# Side-chain substitutions in a nanobody against poly(3-hydroxybutyrate) depolymerase

The target is a bacterial poly(3-hydroxybutyrate) depolymerase.

Target sequence: MMRLLKSLLSIACMFALFSTGNVNAQERKKPLISKTWSRIQKKSYDFKDAGKEMEYCLYVPSKYDQSKKTPLMLALHGLGSNPQQIIRYPGLTELAEEYGYIIAAPMGYNSSGWYGNAPPFLKANPSNLYELSEQDVMNVLGICRKDFNIDADRMYLMGHSMGGGGTLHLGIKYPDLWAGLAPIAPAVFRKPDELEKMKHVPVILVQGEKDNLVPARRVRPWAEKMKELKMTHEYIEVPGGDHINVIDEMPKIFDFLNQHKKSEKK

Starting nanobody, numbered sequentially along its chain: EVQLVESGGRLVRTGGSLRLSCAASGSISSSNFLGWFRQAPGKEREVVALIVVSGGNTWHADFVKGRFTISRDNAKNTVYLQMNSLKPEDTAVYYCAAFSWARGRSYWGQGTQVTVSS

Backbone model:
């Protein structure tokens, strides 16, 4: 009993040291545990079109008030990832708590679903994989709107890698749903010209300069098109940034998205 | 932490075959996906093939599709790249990499040289 208590105290001390202080994104990579993680809920629903129970993760701010409209962010995970991993990105649930956002992270059917952003080089299994993946995102959105007093003018979409591609895909396909988008290192299989369909949607595009999986040269045309179309946008190309460490830009993502509502369309 | 060591790179003739191996010091099952990359002289490093740990789905770049196959053996903690119908354009240093979203990091080997002669 005393050994277990000493062990727990030692662990708590270690995490307290990492969770305190004025640490910039480069020096403080991320604590393994955040205080807000205790509020993360593992949820599921009956995904009838897929014939199975489908998981998602949910974060509801401690000060959520059903009498008030609440902003929602959907978070789309990368290839081989899951809702549990993306919802624990450094700063995500802490910022959600500070800003008063509900976060929902859908599975996207499985870890390789692509959210309807079909890769031209992959064989879908099942044959309707990408449609099921998109449907799961939309189902989770619908569940959140049923379960909570969601502000329909403050619904946001953020995604990383595969999820970044899904963010752009769903932005183009459903441009009137979103108050803003945050594609991070997006693996997208569409052409930047399709941004014409979502010219009114604010976008914060985050990319690593040294990304070996999604080279910056493939992402820059998207930022150039947003500038050409005079879209409300930010493009952050992180000097020396790779495919993963660009997630440290989460504070800038929240600051940008929180400045925009749908009623402010151009 | 995961340490990766590539082996099997050598000189081969055009049309030949070669199998690269990547031995890991930590469990590759703790990663989200694994990959082979290559870098030719004066070129950027590029992805050759990926394998998703959960479910085992694979992806291959167009320039190697039908010729190269990524695989893994969890019992041996090893990732493979089977390379067939080799071309001079395949000459490069080949790197193995492992990616973990939760840890916020990728792990890279030091590379193995493949040279394809005319």
């Amino acid at each position: 009993m005393m050994r277990l208590l000493k062990s727990l105290l030692s662990i708590a001390c270690m995490f307290a040291l990492f969770s305190t202080g004025n640490v910039n994104a480069q020096e403080r990579k991320k604590p393994l545990i955040s205080k807000t993680w205790s509020r993360i809920q593992k949820k599921s629903y009956d995904f009838k079109d897929a014939g199975k129970e489908m998981e998602y993760c949910l974060y509801v701010p401690s000060k959520y008030d059903q009498s008030k409209k609440t902003p929602l962010m959907l978070a789309l995970h990368g290839l081989g990832s899951n809702p549990q991993q993306i919802i624990r990105y450094p700063g995500l649930t802490e910022l959600a708590e500070e800003y008063g956002y509900i976060i929902a992270a859908p599975m996207g059917y499985n870890s390789s679903g692509w959210y309807g952003n079909a890769p031209p080089f992959l064989k879908a299994n099942p044959s309707n994989l990408y449609e099921l993946s998109e449907q799961d995102v939309m189902n989770v959105l619908g569940i959140c709107r049923k379960d909570f007093n969601i502000d329909a003018d403050r619904m946001y979409l953020m995604g990383h890698s595969m999820g970044g591609g899904g963010t752009l895909h769903l932005g183009i396909k459903y441009p009137d749903l979103w108050a803003g988008l945050a594609p991070i290192a997006p693996a997208v299989f569409r052409k930047p010209d399709e941004l014409e369909k979502m010219k009114h949607v604010p976008v914060i595009l985050v990319q690593g300069e040294k990304d070996n999986l999604v080279p910056a040269r493939r992402v820059r045309p998207w930022a150039e098109k947003m500038k050409e179309l005079k879209m409300t946008h930010e493009y952050i190309e992180v000097p020396g940034g790779d495919h993963i460490n660009v997630i440290d830009e989460m504070p800038k993502i929240f600051d940008f998205l929180n400045q925009h509502k749908k009623s402010e369309k151009k | 932490e995961v340490q990766l060591v590539e082996s099997g790179g050598r000189l081969v003739r055009t049309g030949g075959s070669l199998r690269l191996s990547c031995a890991a010091s930590g469990s590759i099952s703790s990663s989200n996906f694994l990959g082979w990359f290559r870098q030719a002289p004066g070129k950027e490093r590029e992805v050759v093939a990926l394998i998703v740990v959960s479910g085992g789905n694979t992806w291959h770049a167009d320039f190697v599709k039908g010729r190269f196959t990524i695989s893994r053996d969890n019992a041996k903690n090893t990732v493979y790249l089977q390379m067939n119908s080799l071309k001079p354009e395949d000459t490069a240093v080949y790197y193995c990499a492992a990616f973990s979203w939760a840890r916020g990091r990728s792990y890279w080997g030091q590379g193995t040289q493949v040279t394809v002669s005319s």

All structures and binding effects described here are computed predictions, not measurements.

## 1. S54->G

The first step removes the side chain of binder S54, which sits in CDR2 and grazes target S111.

The variant is a poorer predicted binder, so the starting design remains the baseline. No reliable pose emerges, which leaves the cause unclear, though glycine may make the loop too flexible.

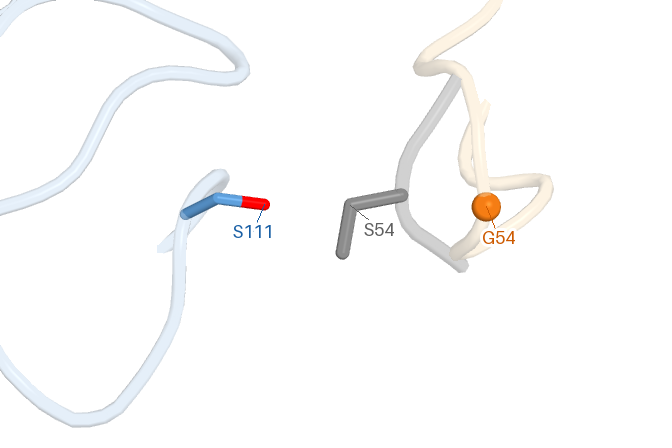
Binder S54->G near target S111, with the old side chain in gray, the new in orange and target residues in blue. Only one of the repeated predictions is pictured each time, with dashes for its possible hydrogen bonds; the description keeps to bonds found in a majority of the models.

## 2. A102->G

In CDR3, binder A102 rests its methyl group against target Q85. Glycine takes that group away.

Predicted binding is about the same, and A102 stays. G102 keeps only a faint contact with Q85, suggesting that the methyl contributes little.

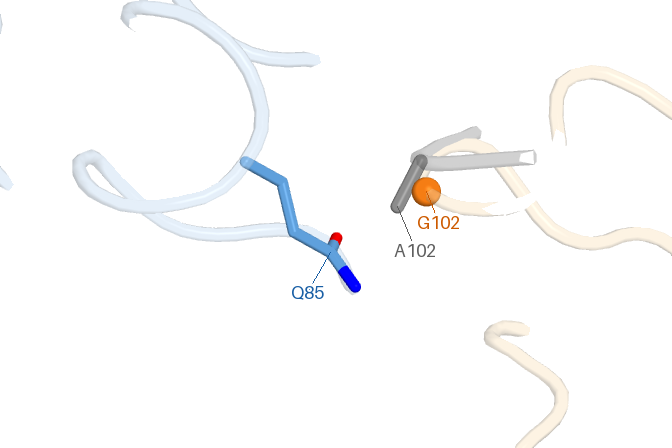
A102->G beside target Q85, with the old binder laid onto the new pose.

## 3. S106->R

Binder S106, also in CDR3, lightly brushes target I244. Arginine puts a long, positively charged side chain in its place.

The two designs come out about level in the prediction, and the baseline is unchanged. The pose shifts, and R106 lies against target D242 and forms a salt bridge with it. The cost of dehydrating the charges and restraining a flexible side chain may cancel the attraction.

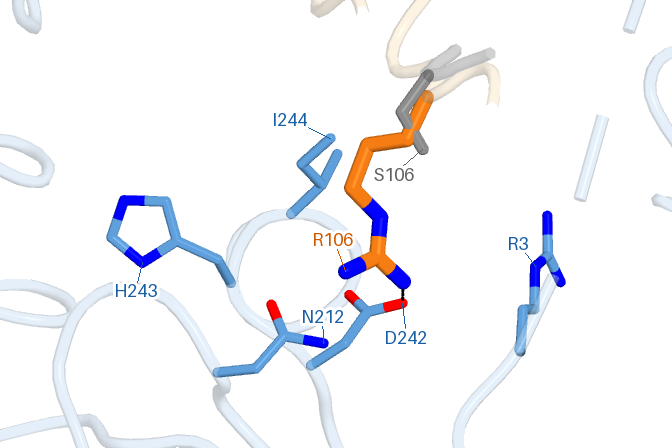
S106->R with target N212, D242, H243 and I244, the old binder overlaid on the new pose.

## 4. N32->H

Histidine replaces binder N32 in CDR1. The asparagine sits against target G80 and hydrogen-bonds to both the G80 backbone and target Q85.

This variant underperforms in silico and is set aside. It cannot be placed on the target with confidence, so its contacts are unknown. Plausibly, the bulkier ring cannot reproduce the hydrogen-bond geometry of the compact amide.

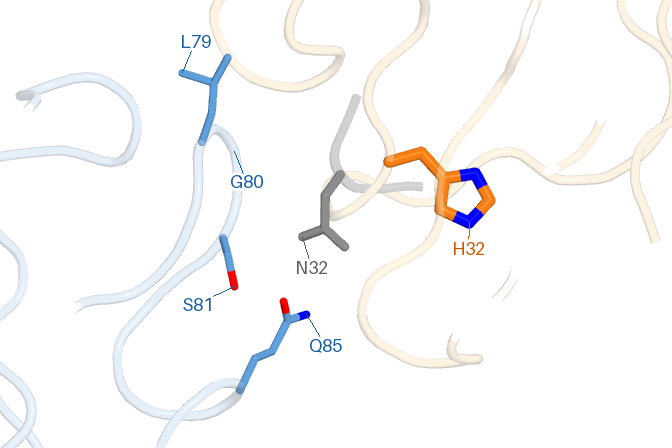
N32->H with target L79, G80, S81 and Q85.

## 5. R103->Y

Binder R103 in CDR3 has no lasting contact with the target. This step exchanges its charge for the aromatic ring of tyrosine.

The prediction hardly moves, and R103 is retained. Y103 finds no regular partner either, so this position probably matters little to the interface.

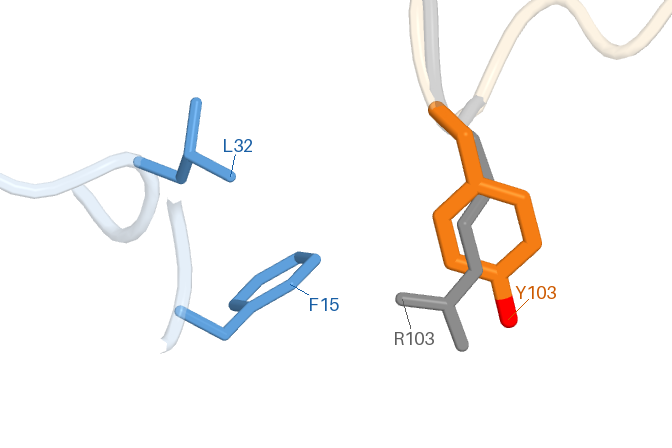
R103->Y with target F15 and L32.

## 6. G55->D

Binder G55 in CDR2 does not consistently touch the target. Aspartate adds a short, negatively charged side chain.

The result is a predicted gain, and D55 joins the baseline. In a shifted pose, it hydrogen-bonds to target S112, while binder N57 loses its bond to that serine. Binder S54 also gains a hydrogen bond to target S111. A carboxylate is a good acceptor for serine, and the benefit probably comes from pairing adjacent binder residues with adjacent serines on this target loop.

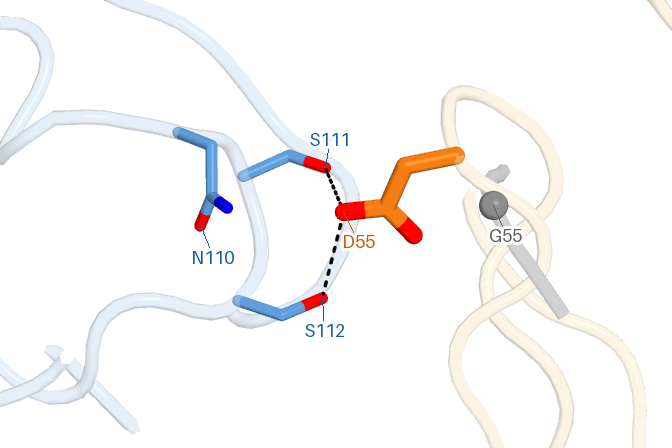
G55->D with target N110, S111 and S112.

## 7. W101->F

Binder W101 in CDR3 lies among target G78, S81, H160, S161, H243 and I244, and hydrogen-bonds to the backbone of target L79. Phenylalanine is a smaller aromatic residue whose ring has no hydrogen-bond donor.

The variant is expected to be a far stronger binder and becomes the baseline. F101 keeps the contacts with G78, S81, H160 and I244 and adds target Y89, while those with L79, S161 and H243 drop away. The pose shifts too: binder F37 and R45 gain contact with target N212, and binder S106 hydrogen-bonds to target D242. The smaller ring may let the whole nanobody settle more comfortably, outweighing the lost hydrogen bond.

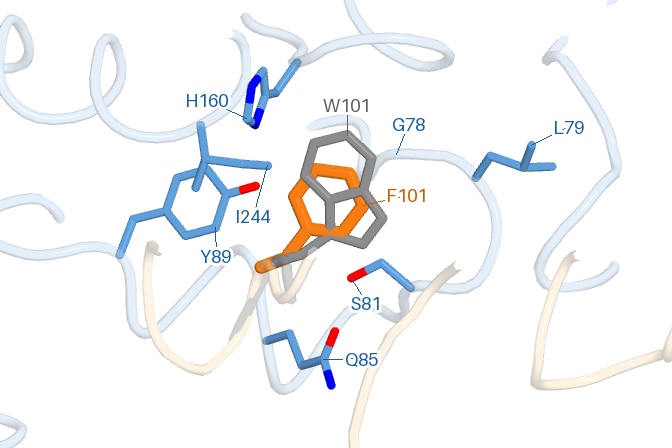
W101->F among target G78, L79, S81, Y89, H160 and I244, with the old binder laid onto the new pose.

## 8. L50->F

Binder L50 in CDR2 makes a hydrophobic contact with target L213. Phenylalanine is also nonpolar, but larger and more rigid.

It comes out behind in the prediction, so L50 stays. The pose moves, F50 finds no stable partner on the target, and binder F33 leaves L213 for target L79. Both positions thus let go of L213, perhaps because their rings crowd each other.

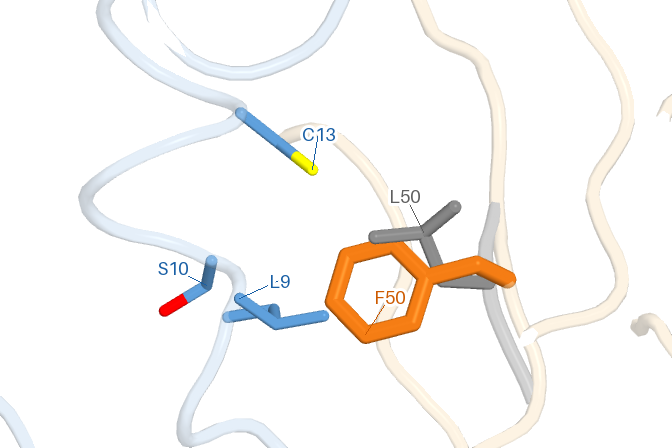
L50->F with target L9, S10 and C13, the old binder overlaid on the new pose.

## 9. F33->L

In the baseline, binder F33 in CDR1 leans on target L213. This substitution trades its ring for the smaller, branched side chain of leucine.

The variant is a better predicted binder, and L33 is carried forward. It contacts target L79 instead, while binder L50 still covers L213. Leucine may simply fit the space between these hydrophobic loop residues better.

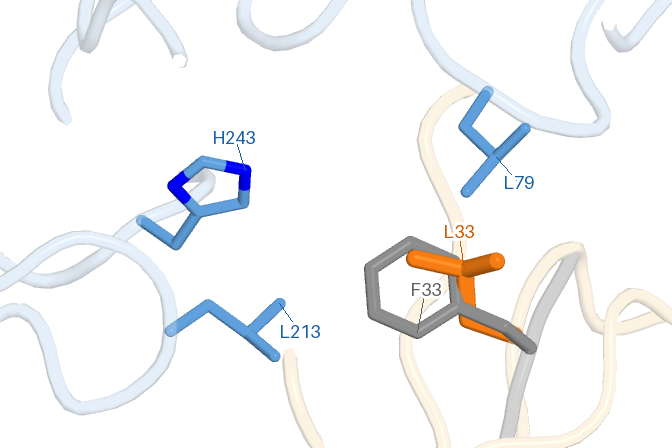
F33->L with target L79, L213 and H243.

## 10. D55->H

Binder D55 hydrogen-bonds to target S112. Histidine replaces its carboxylate with a larger, mostly neutral ring.

The predicted loss is large, and D55 is kept. Yet H55 hydrogen-bonds to both S111 and S112 of the target, so the contacts do not explain the result. Aspartate's charge or compact shape may matter more than the extra bond.

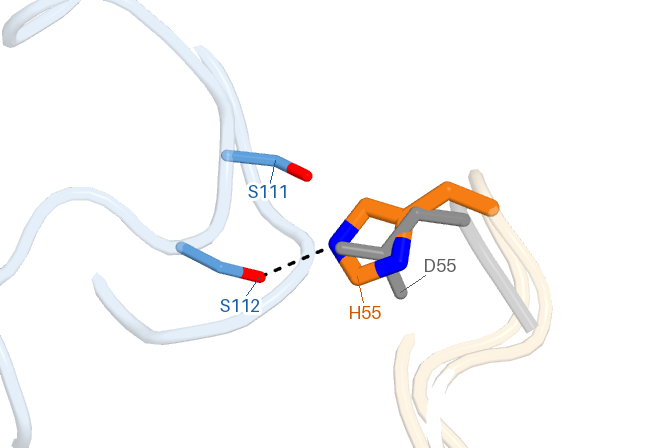
D55->H beside target S111 and S112.

## 11. L50->Y

This step returns to binder L50, still resting against target L213, and introduces tyrosine.

The variant is expected to be a weaker binder and is dropped. Y50 contacts target L79 instead of L213. It gives up the leucine pairing and may also pay for bringing a hydroxyl into nonpolar surroundings.

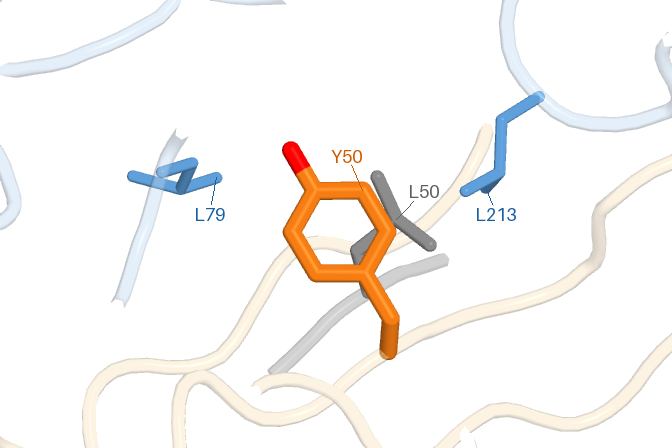
L50->Y with target L79 and L213.

## 12. G104->R

Binder G104 in CDR3 skims target I244, N245 and I247, all in a helix. Arginine gives the position a much longer reach.

There is no clear predicted gain or loss, and the baseline keeps G104. R104 reaches target L32, P90 and I247, but binder F101 loses the contacts it has in the current baseline with target Y89 and S161. The new packing seems to be offset by poorer seating of that ring.

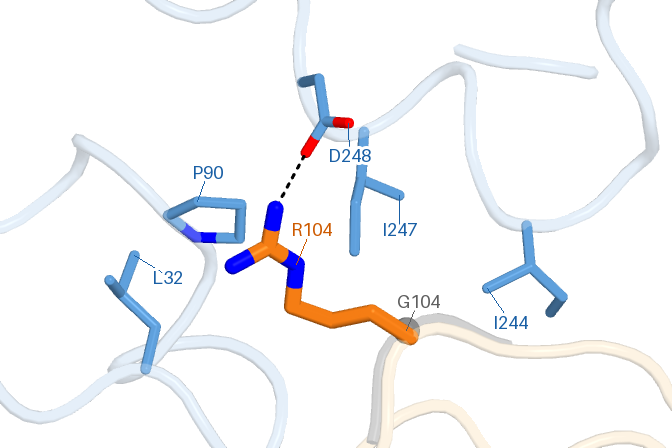
G104->R with target L32, P90, I244, I247 and D248.

## 13. L50->F

Phenylalanine again replaces binder L50, the partner of target L213. Unlike in step 8, binder position 33 now holds leucine.

The variant roughly matches the baseline in silico, and L50 remains. F50 lies against target L79, which may compensate for leaving L213. The smaller L33 plausibly makes room for a ring that F33 does not accommodate: the effect of a substitution can depend on the residues around it.

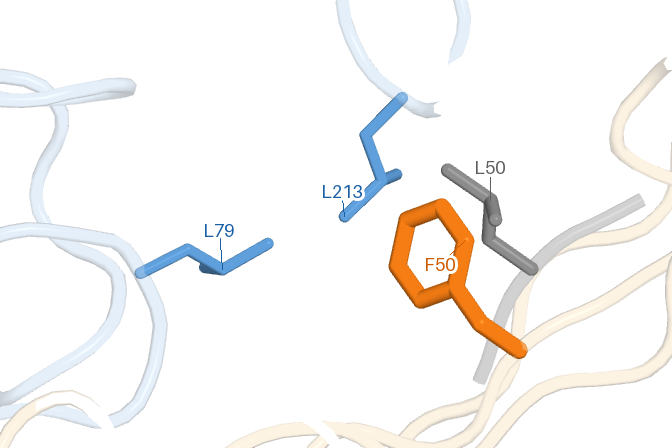
L50->F with target L79 and L213.

## 14. L50->T

Threonine, which is shorter, polar and branched close to the backbone, now takes the place of binder L50 opposite target L213.

This is a far poorer predicted binder, and it is not kept. T50 only just reaches L213. It likely sacrifices hydrophobic packing while leaving a hydroxyl in a poorly suited environment.

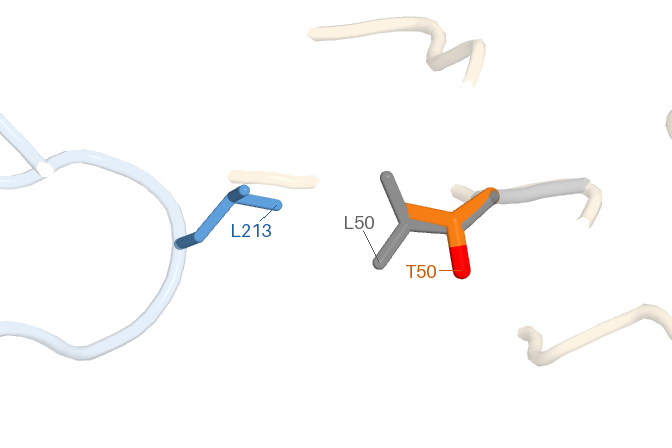
L50->T near target L213, with the old binder laid onto the new pose.

## 15. S106->R

The substitution from step 3 is repeated on the current baseline, where binder S106 has only glancing contact with target D242 and I244.

Here it brings a predicted loss, so serine stays. R106 again lies against D242 in a salt bridge, and it hydrogen-bonds to target N212. Elsewhere, binder R45 trades its packing against N212 for a backbone hydrogen bond, binder E44 loses its salt bridge to target R217, and binder F101 loses contact with target S161. The new interactions apparently fail to repay those they displace.

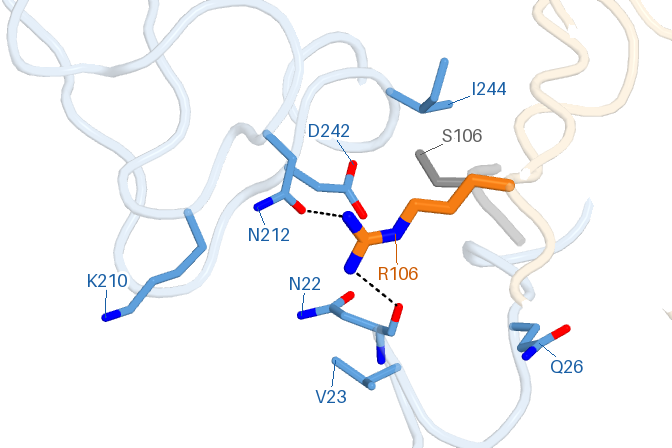
S106->R with target K210, N212, D242 and I244.

## 16. L50->A

Alanine cuts binder L50, which touches target L213, back to a methyl group.

The variant underperforms in silico, leaving the baseline as it is. A50 makes no sustained target contact, consistent with a need for enough nonpolar bulk to reach across. The loss is smaller than with threonine, hinting that threonine's polarity or branching carries a separate cost.

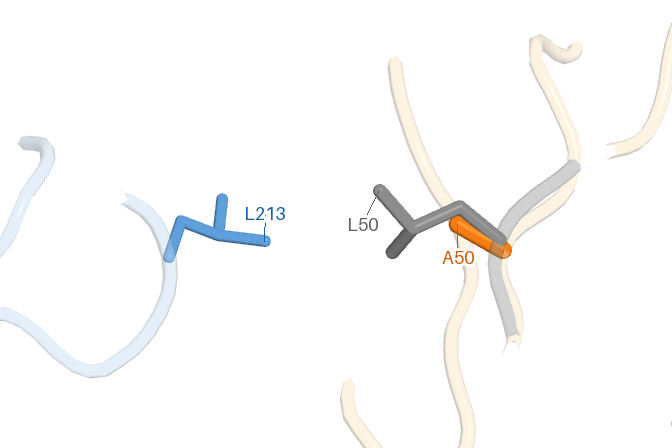
L50->A near target L213.

## 17. F101->L

Binder F101 is surrounded by target G78, S81, Y89, H160, S161 and I244. Leucine keeps the position hydrophobic but removes the ring.

Leucine comes out behind in the prediction, and F101 is retained. In a shifted pose, L101 touches target Q85, Y89 and I244 but no longer G78, S81, H160 or S161. Binder N32 and A102 also lose their packing against target G80 and Q85, respectively. A flat phenyl ring seems to fill this site in a way that leucine cannot.

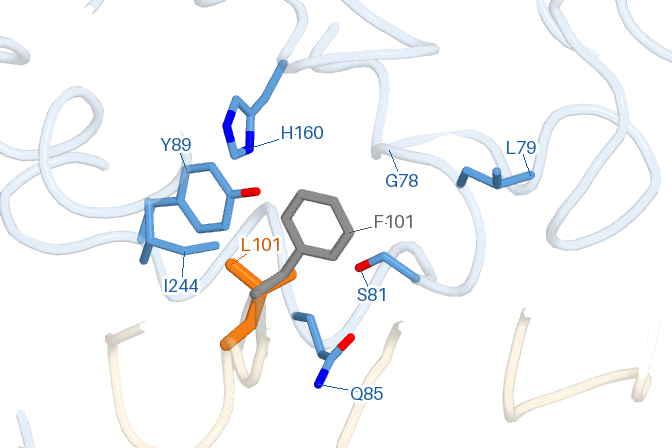
F101->L among target G78, S81, Q85, Y89, H160 and I244, the old binder overlaid on the new pose.

## The best design and what the predictions favor

The best design is the baseline set in step 9, carrying G55->D, W101->F and F33->L. It is a far better predicted binder than the start, and its interface is modelled with confidence.

Final sequence: EVQLVESGGRLVRTGGSLRLSCAASGSISSSNLLGWFRQAPGKEREVVALIVVSDGNTWHADFVKGRFTISRDNAKNTVYLQMNSLKPEDTAVYYCAAFSFARGRSYWGQGTQVTVSS

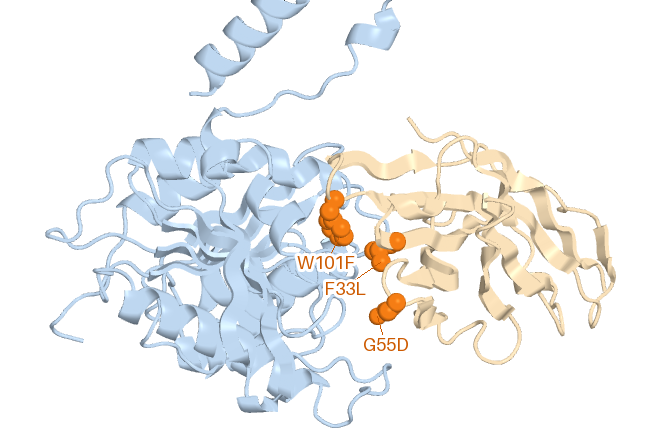
The whole final complex, with the target in pale blue, the binder in pale orange and the side chains that differ from the start as orange spheres.

At binder position 101, the predictions favor a modestly sized aromatic ring for the site lined by target G78, S81, Y89, H160, S161 and I244. Phenylalanine is preferred to both the larger tryptophan and the nonaromatic leucine.

Opposite target L79 and L213, they favor medium-sized hydrophobic side chains, with leucine at binder positions 33 and 50. Position 50 tolerates phenylalanine alongside L33 but not F33, and tyrosine, alanine and especially threonine are predicted losses there. Binder F37, V52 and F99 complete this patch, while W59 meets target F121, R45 and W108 meet target N212, and E44 pairs with target R217. These supporting positions are not varied here, so their preferences are untested.

For the polar contacts, the predictions favor compact side chains: binder N32 against target G80 and Q85, and binder S54 and D55 against target S111 and S112. They disfavor histidine at 32 or 55 and glycine at 54.

The substitutions tried at binder positions 102 to 104 make little predicted difference, and arginine at 106 is neutral at best despite its salt bridge. Overall, the predictions favor side chains that fit their own site without unseating the rest of the interface, and extra contacts alone do not ensure a gain.